User: A glutamate on a helix of the flagellar protein FliL, from Budvicia aquatica, meets a serine and two arginines of my nanobody.

The target is: MNTEGYEHYLLLDLALTASNEELANKVESAIPLIQSSTVNLLTNMNYSDIRSMSVVELRQKLLDEYKKAYEELKMTVTFNDVLISKMVFQ

The starting nanobody is: DVQLVESGGGLVHPGGSLRLSCAASGRTFSTYTMGWFRQAPGKDREFVAAISRSGGRTYYADSVQGRFTISRDNDKNSVYLQMNSLKPEDTAVYYCAASSKILLGSSPEFFDYWGRGTQVTVSS

Backbone model:
């Protein structure tokens, strides 16, 4: 993520959960979509807005964005949750 | 549950190579993301590498990128770490770890199962 005239970095450590092995395999196949959706969400937000968010708020926005991406591609959502371990602003 | 046992550690001169192996026991090895971590004396445990459930995605710490290669053999319930161009700063206990989660990051808290570790020493 970048702010006009300055370079800002956000480091996120994320993981996804799934209810069983079959669904987990499908989540793994969709990682490129999940990664691109993460980038799309964050690049459309101001750095200051992201910095002011709680981990809980960011987790929910990520879940909503992933669900939206799946719906646009006519895919059934295969993950249960997204977990955030690390959220580091620079 | 899965139990993990590392092997292949040892003493090697700088510039040398070692191959670590991690054997998993238990049913569903193919359902785990596998990783390697290391811990030098007096330091925090550090991410080294991870490999996805299928083996199709690999991730490396910047400090080992280009020198280390992670791989897995689901038929043998094993994960490997090929370590080339070893440096003294690679000296550590190396731990194999497994996660039931689908990882996009490298945090040790995402890993549920850990081996006992194998010592790697890089010294003249």
């Amino acid at each position: 993520m970048n702010t006009e005239g300055y370079e800002h970095y956000l480091l996120l450590d994320l993981a996804l959960t799934a209810s069983n092995e079959e669904l987990a395999n499908k989540v793994e196949s969709a990682i490129p979509l999940i990664q691109s959706s993460t980038v799309n969400l964050l690049t459309n937000m101001n750095y200051s807005d992201i910095r002011s968010m709680s981990v809980v708020e960011l987790r929910q926005k990520l879940l909503d964005e992933y669900k939206k991406a799946y719906e646009e591609l006519k895919m059934t959502v295969t993950f249960n949750d997204v977990l955030i371990s690390k959220m580091v602003f620079q | 549950d899965v139990q993990l046992v590392e092997s292949g550690g040892g003493l090697v001169h700088p510039g040398g190579s070692l191959r670590l192996s991690c054997a998993a026991s238990g049913r569903t090895f193919s359902t785990y993301t596998m990783g390697w971590f290391r811990q030098a004396p007096g330091k925090d445990r550090e991410f080294v590498a991870a490999i996805s459930r299928s083996g199709g995605r690999t991730y490396y710490a910047d400090s080992v990128q280009g020198r280390f290669t992670i791989s897995r053999d689901n038929d043998k319930n094993s994960v490997y770490l090929q370590m080339n161009s070893l440096k003294p700063e690679d000296t550590a206990v190396y731990y194999c770890a497994a996660s039931s989660k689908i990882l996009l990051g490298s945090s040790p808290e995402f890993f549920d199962y850990w081996g006992r570790g194998t010592q790697v020493t890089v010294s003249s």

What surrounds that contact?

Expert: That is target E28, numbering each chain sequentially, and it faces the binder's CDR2. Nearby, CDR3 pairs its backbone with a target strand at L14 and L16. All structures and binding effects here are computed, not measured.

User: The start is the current lead. Binder Y59 grazes target I31, S107 hydrogen-bonds to D13 and S85, and F110 covers D13, L14, A15, L83 and S85. Does a Y59D, S107D, F110G variant bind more tightly?

Expert: No, predicted binding is far weaker, with no reliable pose. Glycine probably uncovers the target's strands, while D107 may repel target D13, though neither effect is isolated.

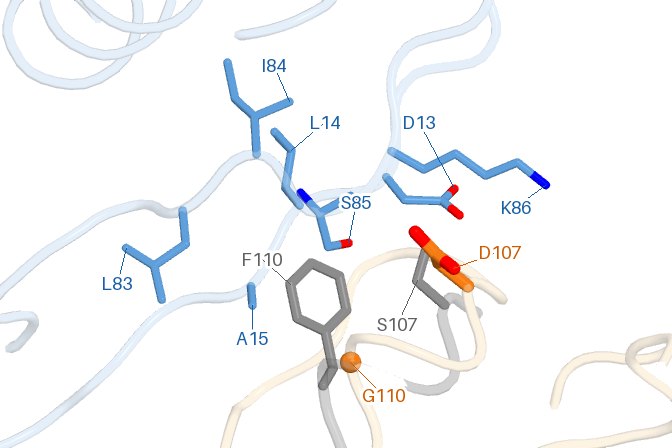
S107D and F110G near target D13, A15 and S85, with old side chains gray, new ones orange and target residues blue. Dashes in these pictures mark polar contacts in a single prediction; the text follows the consensus of the predictions, so the two can differ.

User: Binder S52 hydrogen-bonds to target E28. Good or bad for binding: S52E with S107N and F110M?

Expert: Bad, by a large predicted margin, and the binder has no clear placement. E52 could repel target E28, and methionine may poorly replace a flat ring.

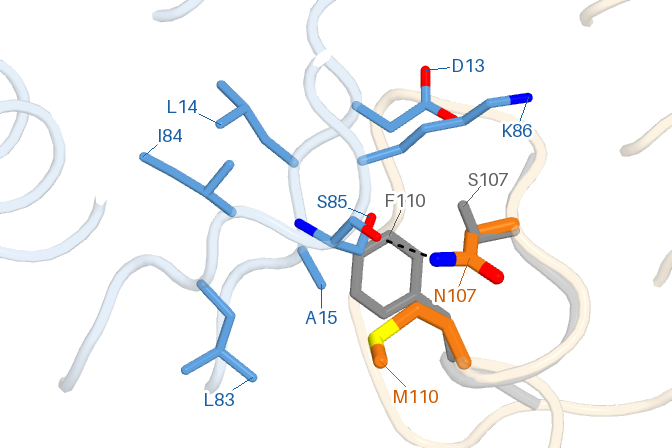
F110M and S107N beside target D13, L83 and S85.

User: Binder R53 rests on target A24 and forms a salt bridge with E28, while G105 pairs with the L14 backbone. Assess whether R53Y with G105N damages binding.

Expert: It does; modelled binding suffers greatly, and no convincing complex forms. Tyrosine lacks the charge, and asparagine may not fit where glycine does.

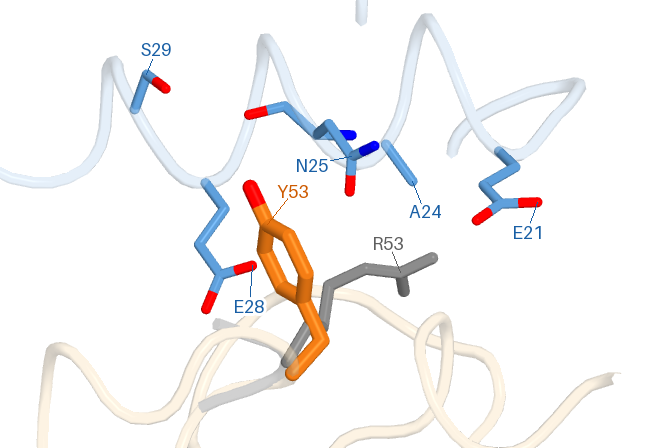
R53Y, overlaid on the earlier pose, near target A24 and E28.

User: Would S52T and F110V, at those same contacts with target E28 and the strands, tighten or loosen the grip?

Expert: Loosen it sharply, the prediction says, leaving the pose uncertain. Valine is hydrophobic but probably too short to span both strands; threonine may contribute too.

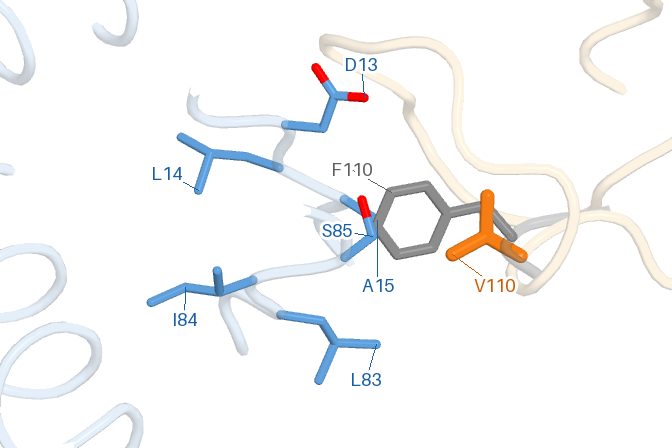
F110V facing target A15, L83 and S85.

User: Binder S30 hydrogen-bonds to target E21, and R57 bonds to the E28 backbone and leans on I31. How should S30T with R57K rank against the current lead?

Expert: About level in predicted binding, so neither is kept. T30 preserves the hydroxyl and its bond. K57 makes no lasting contact, suggesting that this arginine's contacts are dispensable.

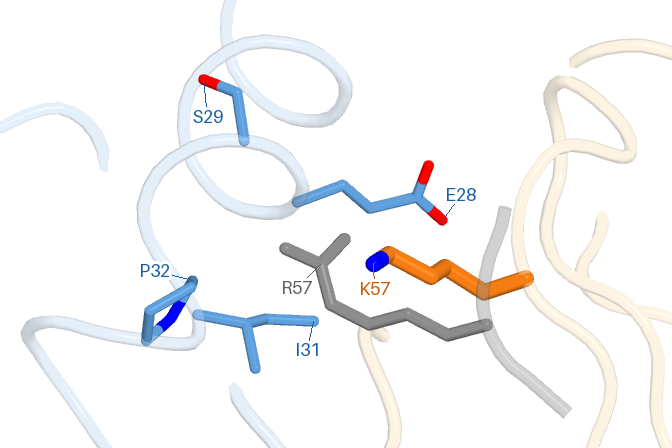
R57K near target E28 and I31.

User: Binder E109 lies against target S85, which S107 also contacts. Should I expect S30F, S107G and E109Y to leave binding intact, or change it?

Expert: Expect a change, much for the worse, without a dependable pose. Removing both serine hydroxyls plausibly costs bonds to target E21, D13 and S85.

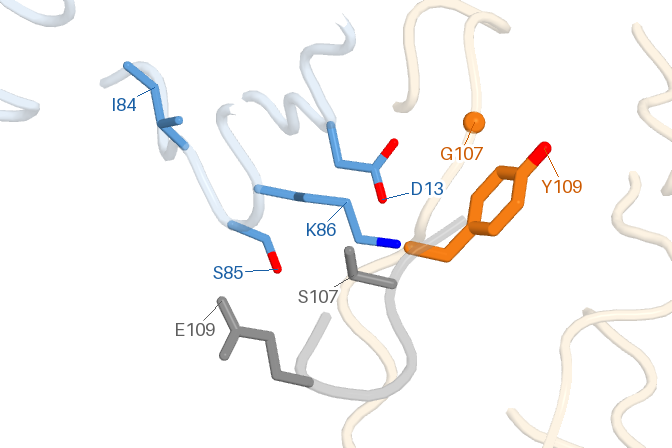
S107G and E109Y, overlaid on the earlier pose, by target D13 and S85.

User: Binder S52, R53 and R57 all engage target E28. Does the S52F, R53K, R57S variant bind more tightly?

Expert: No, computed binding is weaker. F52 lies against target E28 and I31, K53 keeps only A24, and S57 has no stable contact. Binder S54 gains a hydrogen bond to E28 and I102 reaches T17, apparently too little to offset the lost salt bridge and hydrogen bonds.

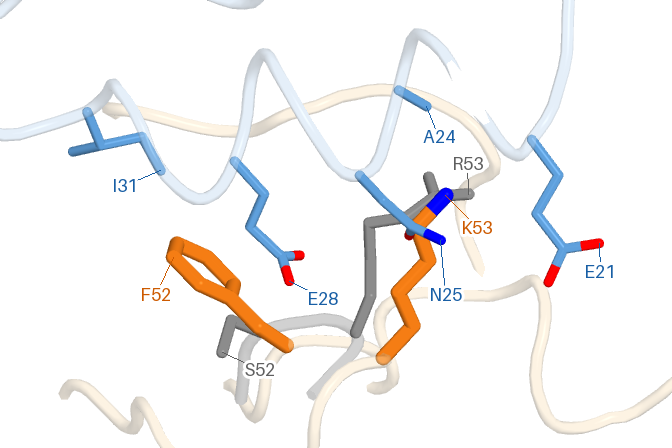
R53K and S52F near target A24, E28 and I31.

User: Binder I102 pairs with the target's L16 backbone and nestles among L16, A24, V27, E28 and I31. Binder F29 has no regular contact. Are F29S and I102W good or bad?

Expert: Very bad in the prediction, which finds no trustworthy pose. Tryptophan is probably too large for that hollow, though losing F29 could also unsettle CDR1.

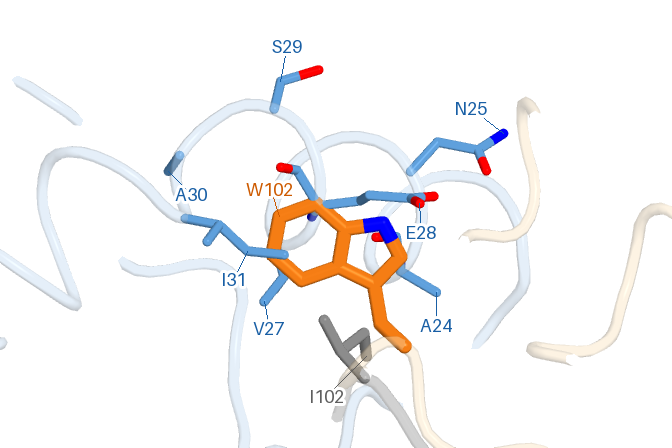
I102W, overlaid on the earlier pose, among target A24, V27 and I31.

User: Binder T31 touches target E21, while T33 and F111 make no consistent contact. Do T31N, T33E and F111Y damage binding?

Expert: They don't; predicted binding improves, and this variant becomes the current lead. N31 still touches target E21, and E33 and Y111 gain no stable contacts, so the contacts don't explain the gain.

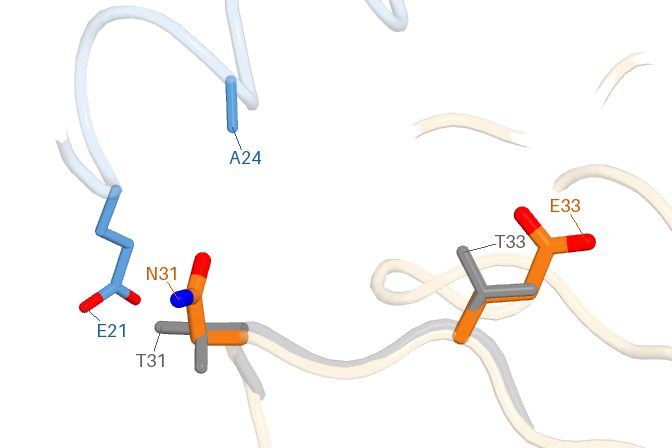
T31N and T33E with target E21 and A24.

User: Binder S106 grazes target D13, and I102 still fills its hollow. Would I102W with S106I tighten or loosen the grip?

Expert: Loosen it greatly, as modelled, with no settled pose. Tryptophan now fares badly alongside two different replacements, strengthening the case for crowding.

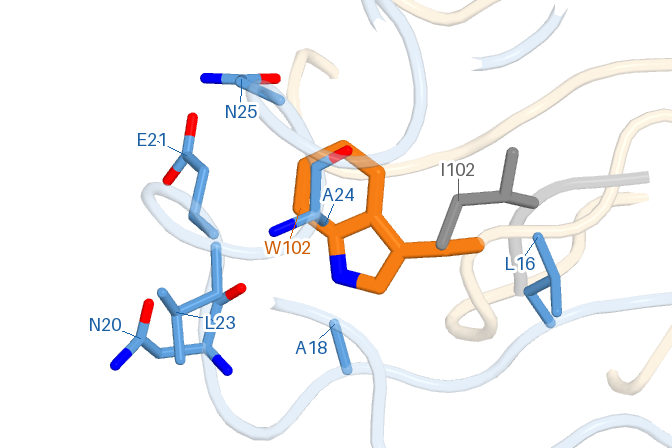
I102W, overlaid on the earlier pose, near target L16 and A24.

User: Binder L104 pairs with the target's L14 backbone and lies against L14 and I31, while S106 and S107 sit by D13. Where does L104F with S106A and S107G rank?

Expert: Far below the current lead in predicted binding. F104 adds contacts with target L16 and Q35, but both it and G105 lose their backbone bonds to L14. A106 skims D13 and L14, and G107 keeps only its backbone bond to D13. Binder L103 reaches A15, R53 loses its salt bridge, and E109 nears the like-charged D13. Extra packing seems a poor trade for strand pairing.

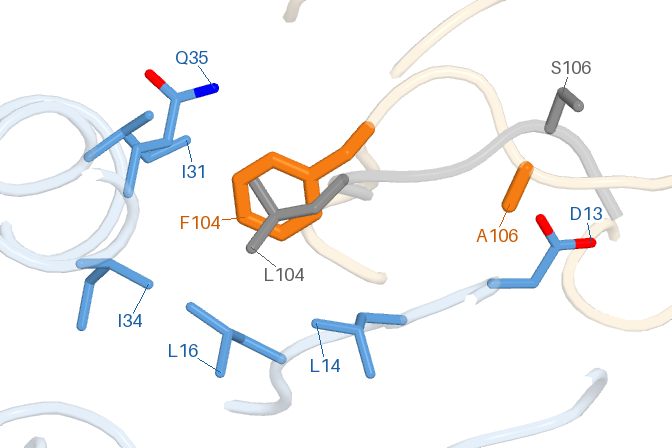
L104F and S106A near target D13, L14, I31 and Q35.

User: Should I expect L104N and G105L, replacing both backbone partners of target L14, to leave binding intact?

Expert: Expect much worse binding, with no credible pose. Asparagine puts a polar group against a hydrophobic patch, and leucine may crowd the paired backbones.

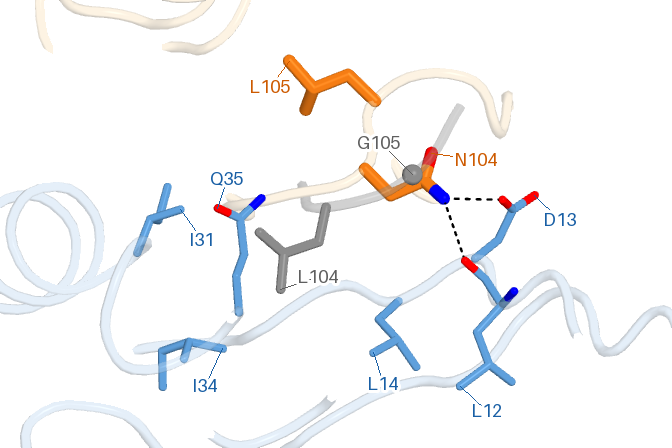
L104N and G105L beside target L14 and I31.

User: Does R53S with G105L, at the salt bridge to target E28 and the pairing with L14, bind more tightly?

Expert: No, predicted binding is far weaker and the placement unresolved. Serine cannot form the bridge, and a side chain at 105 is again suspect.

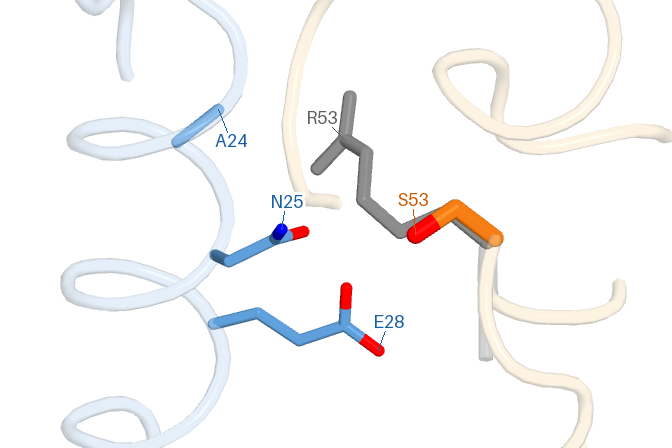
R53S, overlaid on the earlier pose, by target A24 and E28.

User: Binder I102 and L104 both touch target I31, and S106 brushes D13. Good or bad: I102V, L104I and S106Q?

Expert: Neither, by prediction, so the current lead stays. Both backbone pairings survive. V102 trades packing against target L16 for E28, and I104 leaves I31 while touching and bonding to M1. Q106 still brushes D13, binder E109 gains contact with S85, and S107 loses its backbone bond to D13. Similar aliphatic side chains appear tolerated.

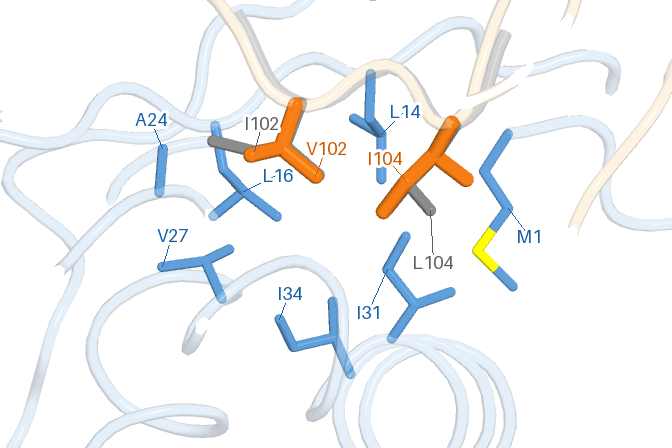
I102V and L104I among target M1, L14, V27 and I31.

User: In the current lead, S54 hydrogen-bonds to target E28, L103 skims L14 and A15, and G105 pairs with L14. Do S54H, L103I and G105S damage binding?

Expert: They do; computed binding suffers badly, with no reliable complex. Every variant replacing G105 behaves this way, hinting that even serine is too much, although none changes it alone.

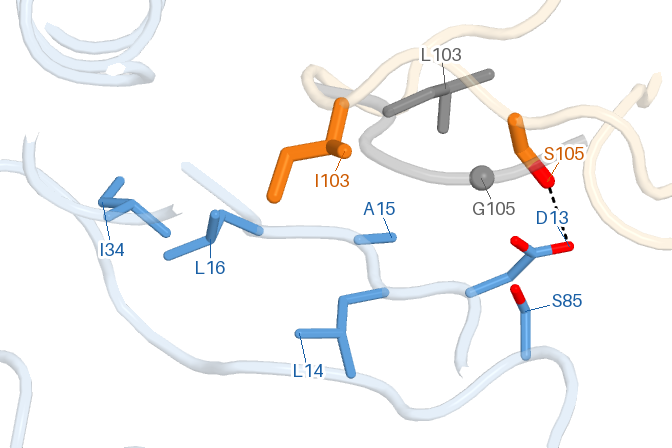
L103I and G105S along target D13, L14 and A15.

User: Binder S99 has no persistent contact. Would S99T with S54N, at that bond to target E28, tighten or loosen the grip?

Expert: Tighten it, the prediction says, making this the current lead. Yet N54 only grazes target E28, R53 stops packing against it while keeping the salt bridge, and binder E33 brings a like charge near it. These contacts don't account for the improvement.

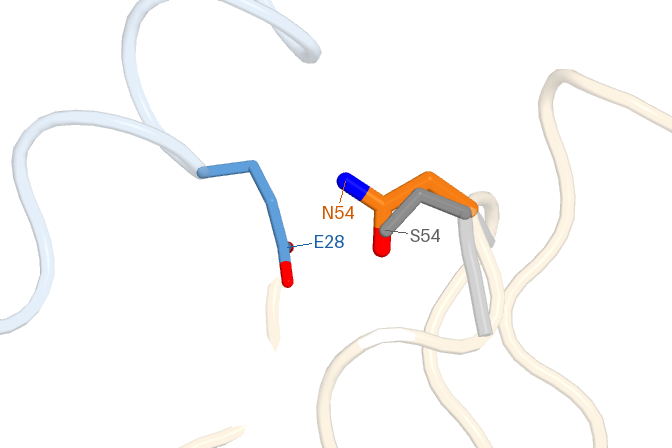
S54N beside target E28.

User: Which design is best overall?

Expert: The one carrying T31N, T33E, S54N, S99T and F111Y. Its predicted binding is far better than the start's, with moderate confidence in the interface.

Its sequence is: DVQLVESGGGLVHPGGSLRLSCAASGRTFSNYEMGWFRQAPGKDREFVAAISRNGGRTYYADSVQGRFTISRDNDKNSVYLQMNSLKPEDTAVYYCAATSKILLGSSPEFYDYWGRGTQVTVSS

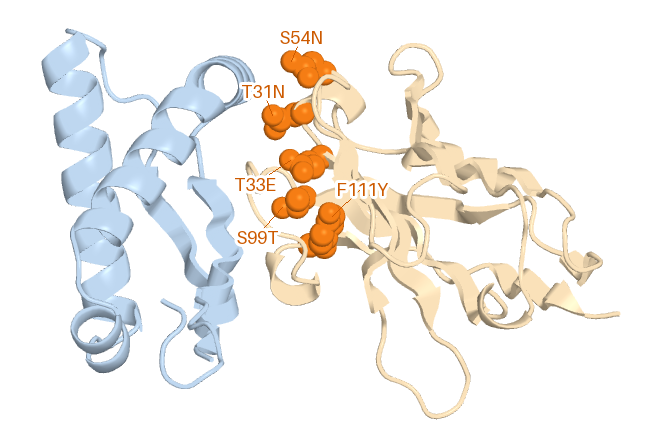
The whole final complex, with the target pale blue, the binder pale orange and side chains that differ from the start as orange spheres.

User: What does this target want from a binder?

Expert: The predictions favor a CDR3 that pairs with the target's backbone at L14 and L16. That goes with modest aliphatic side chains at binder 102 and 104, glycine at 105, serine at 107 for target D13 and S85, and phenylalanine at 110 across the strands. In CDR2, they favor keeping S52 and R53 to meet target E28 with a hydroxyl and a positive charge, while 57 tolerates lysine.

They disfavor variants with large rings at binder 102 or 104, a polar 104, any tested side chain at 105, or the loss of R53, S107 or F110. The gains come from replacements around this preserved core. Because replacements always come in groups, each position's preference remains an inference.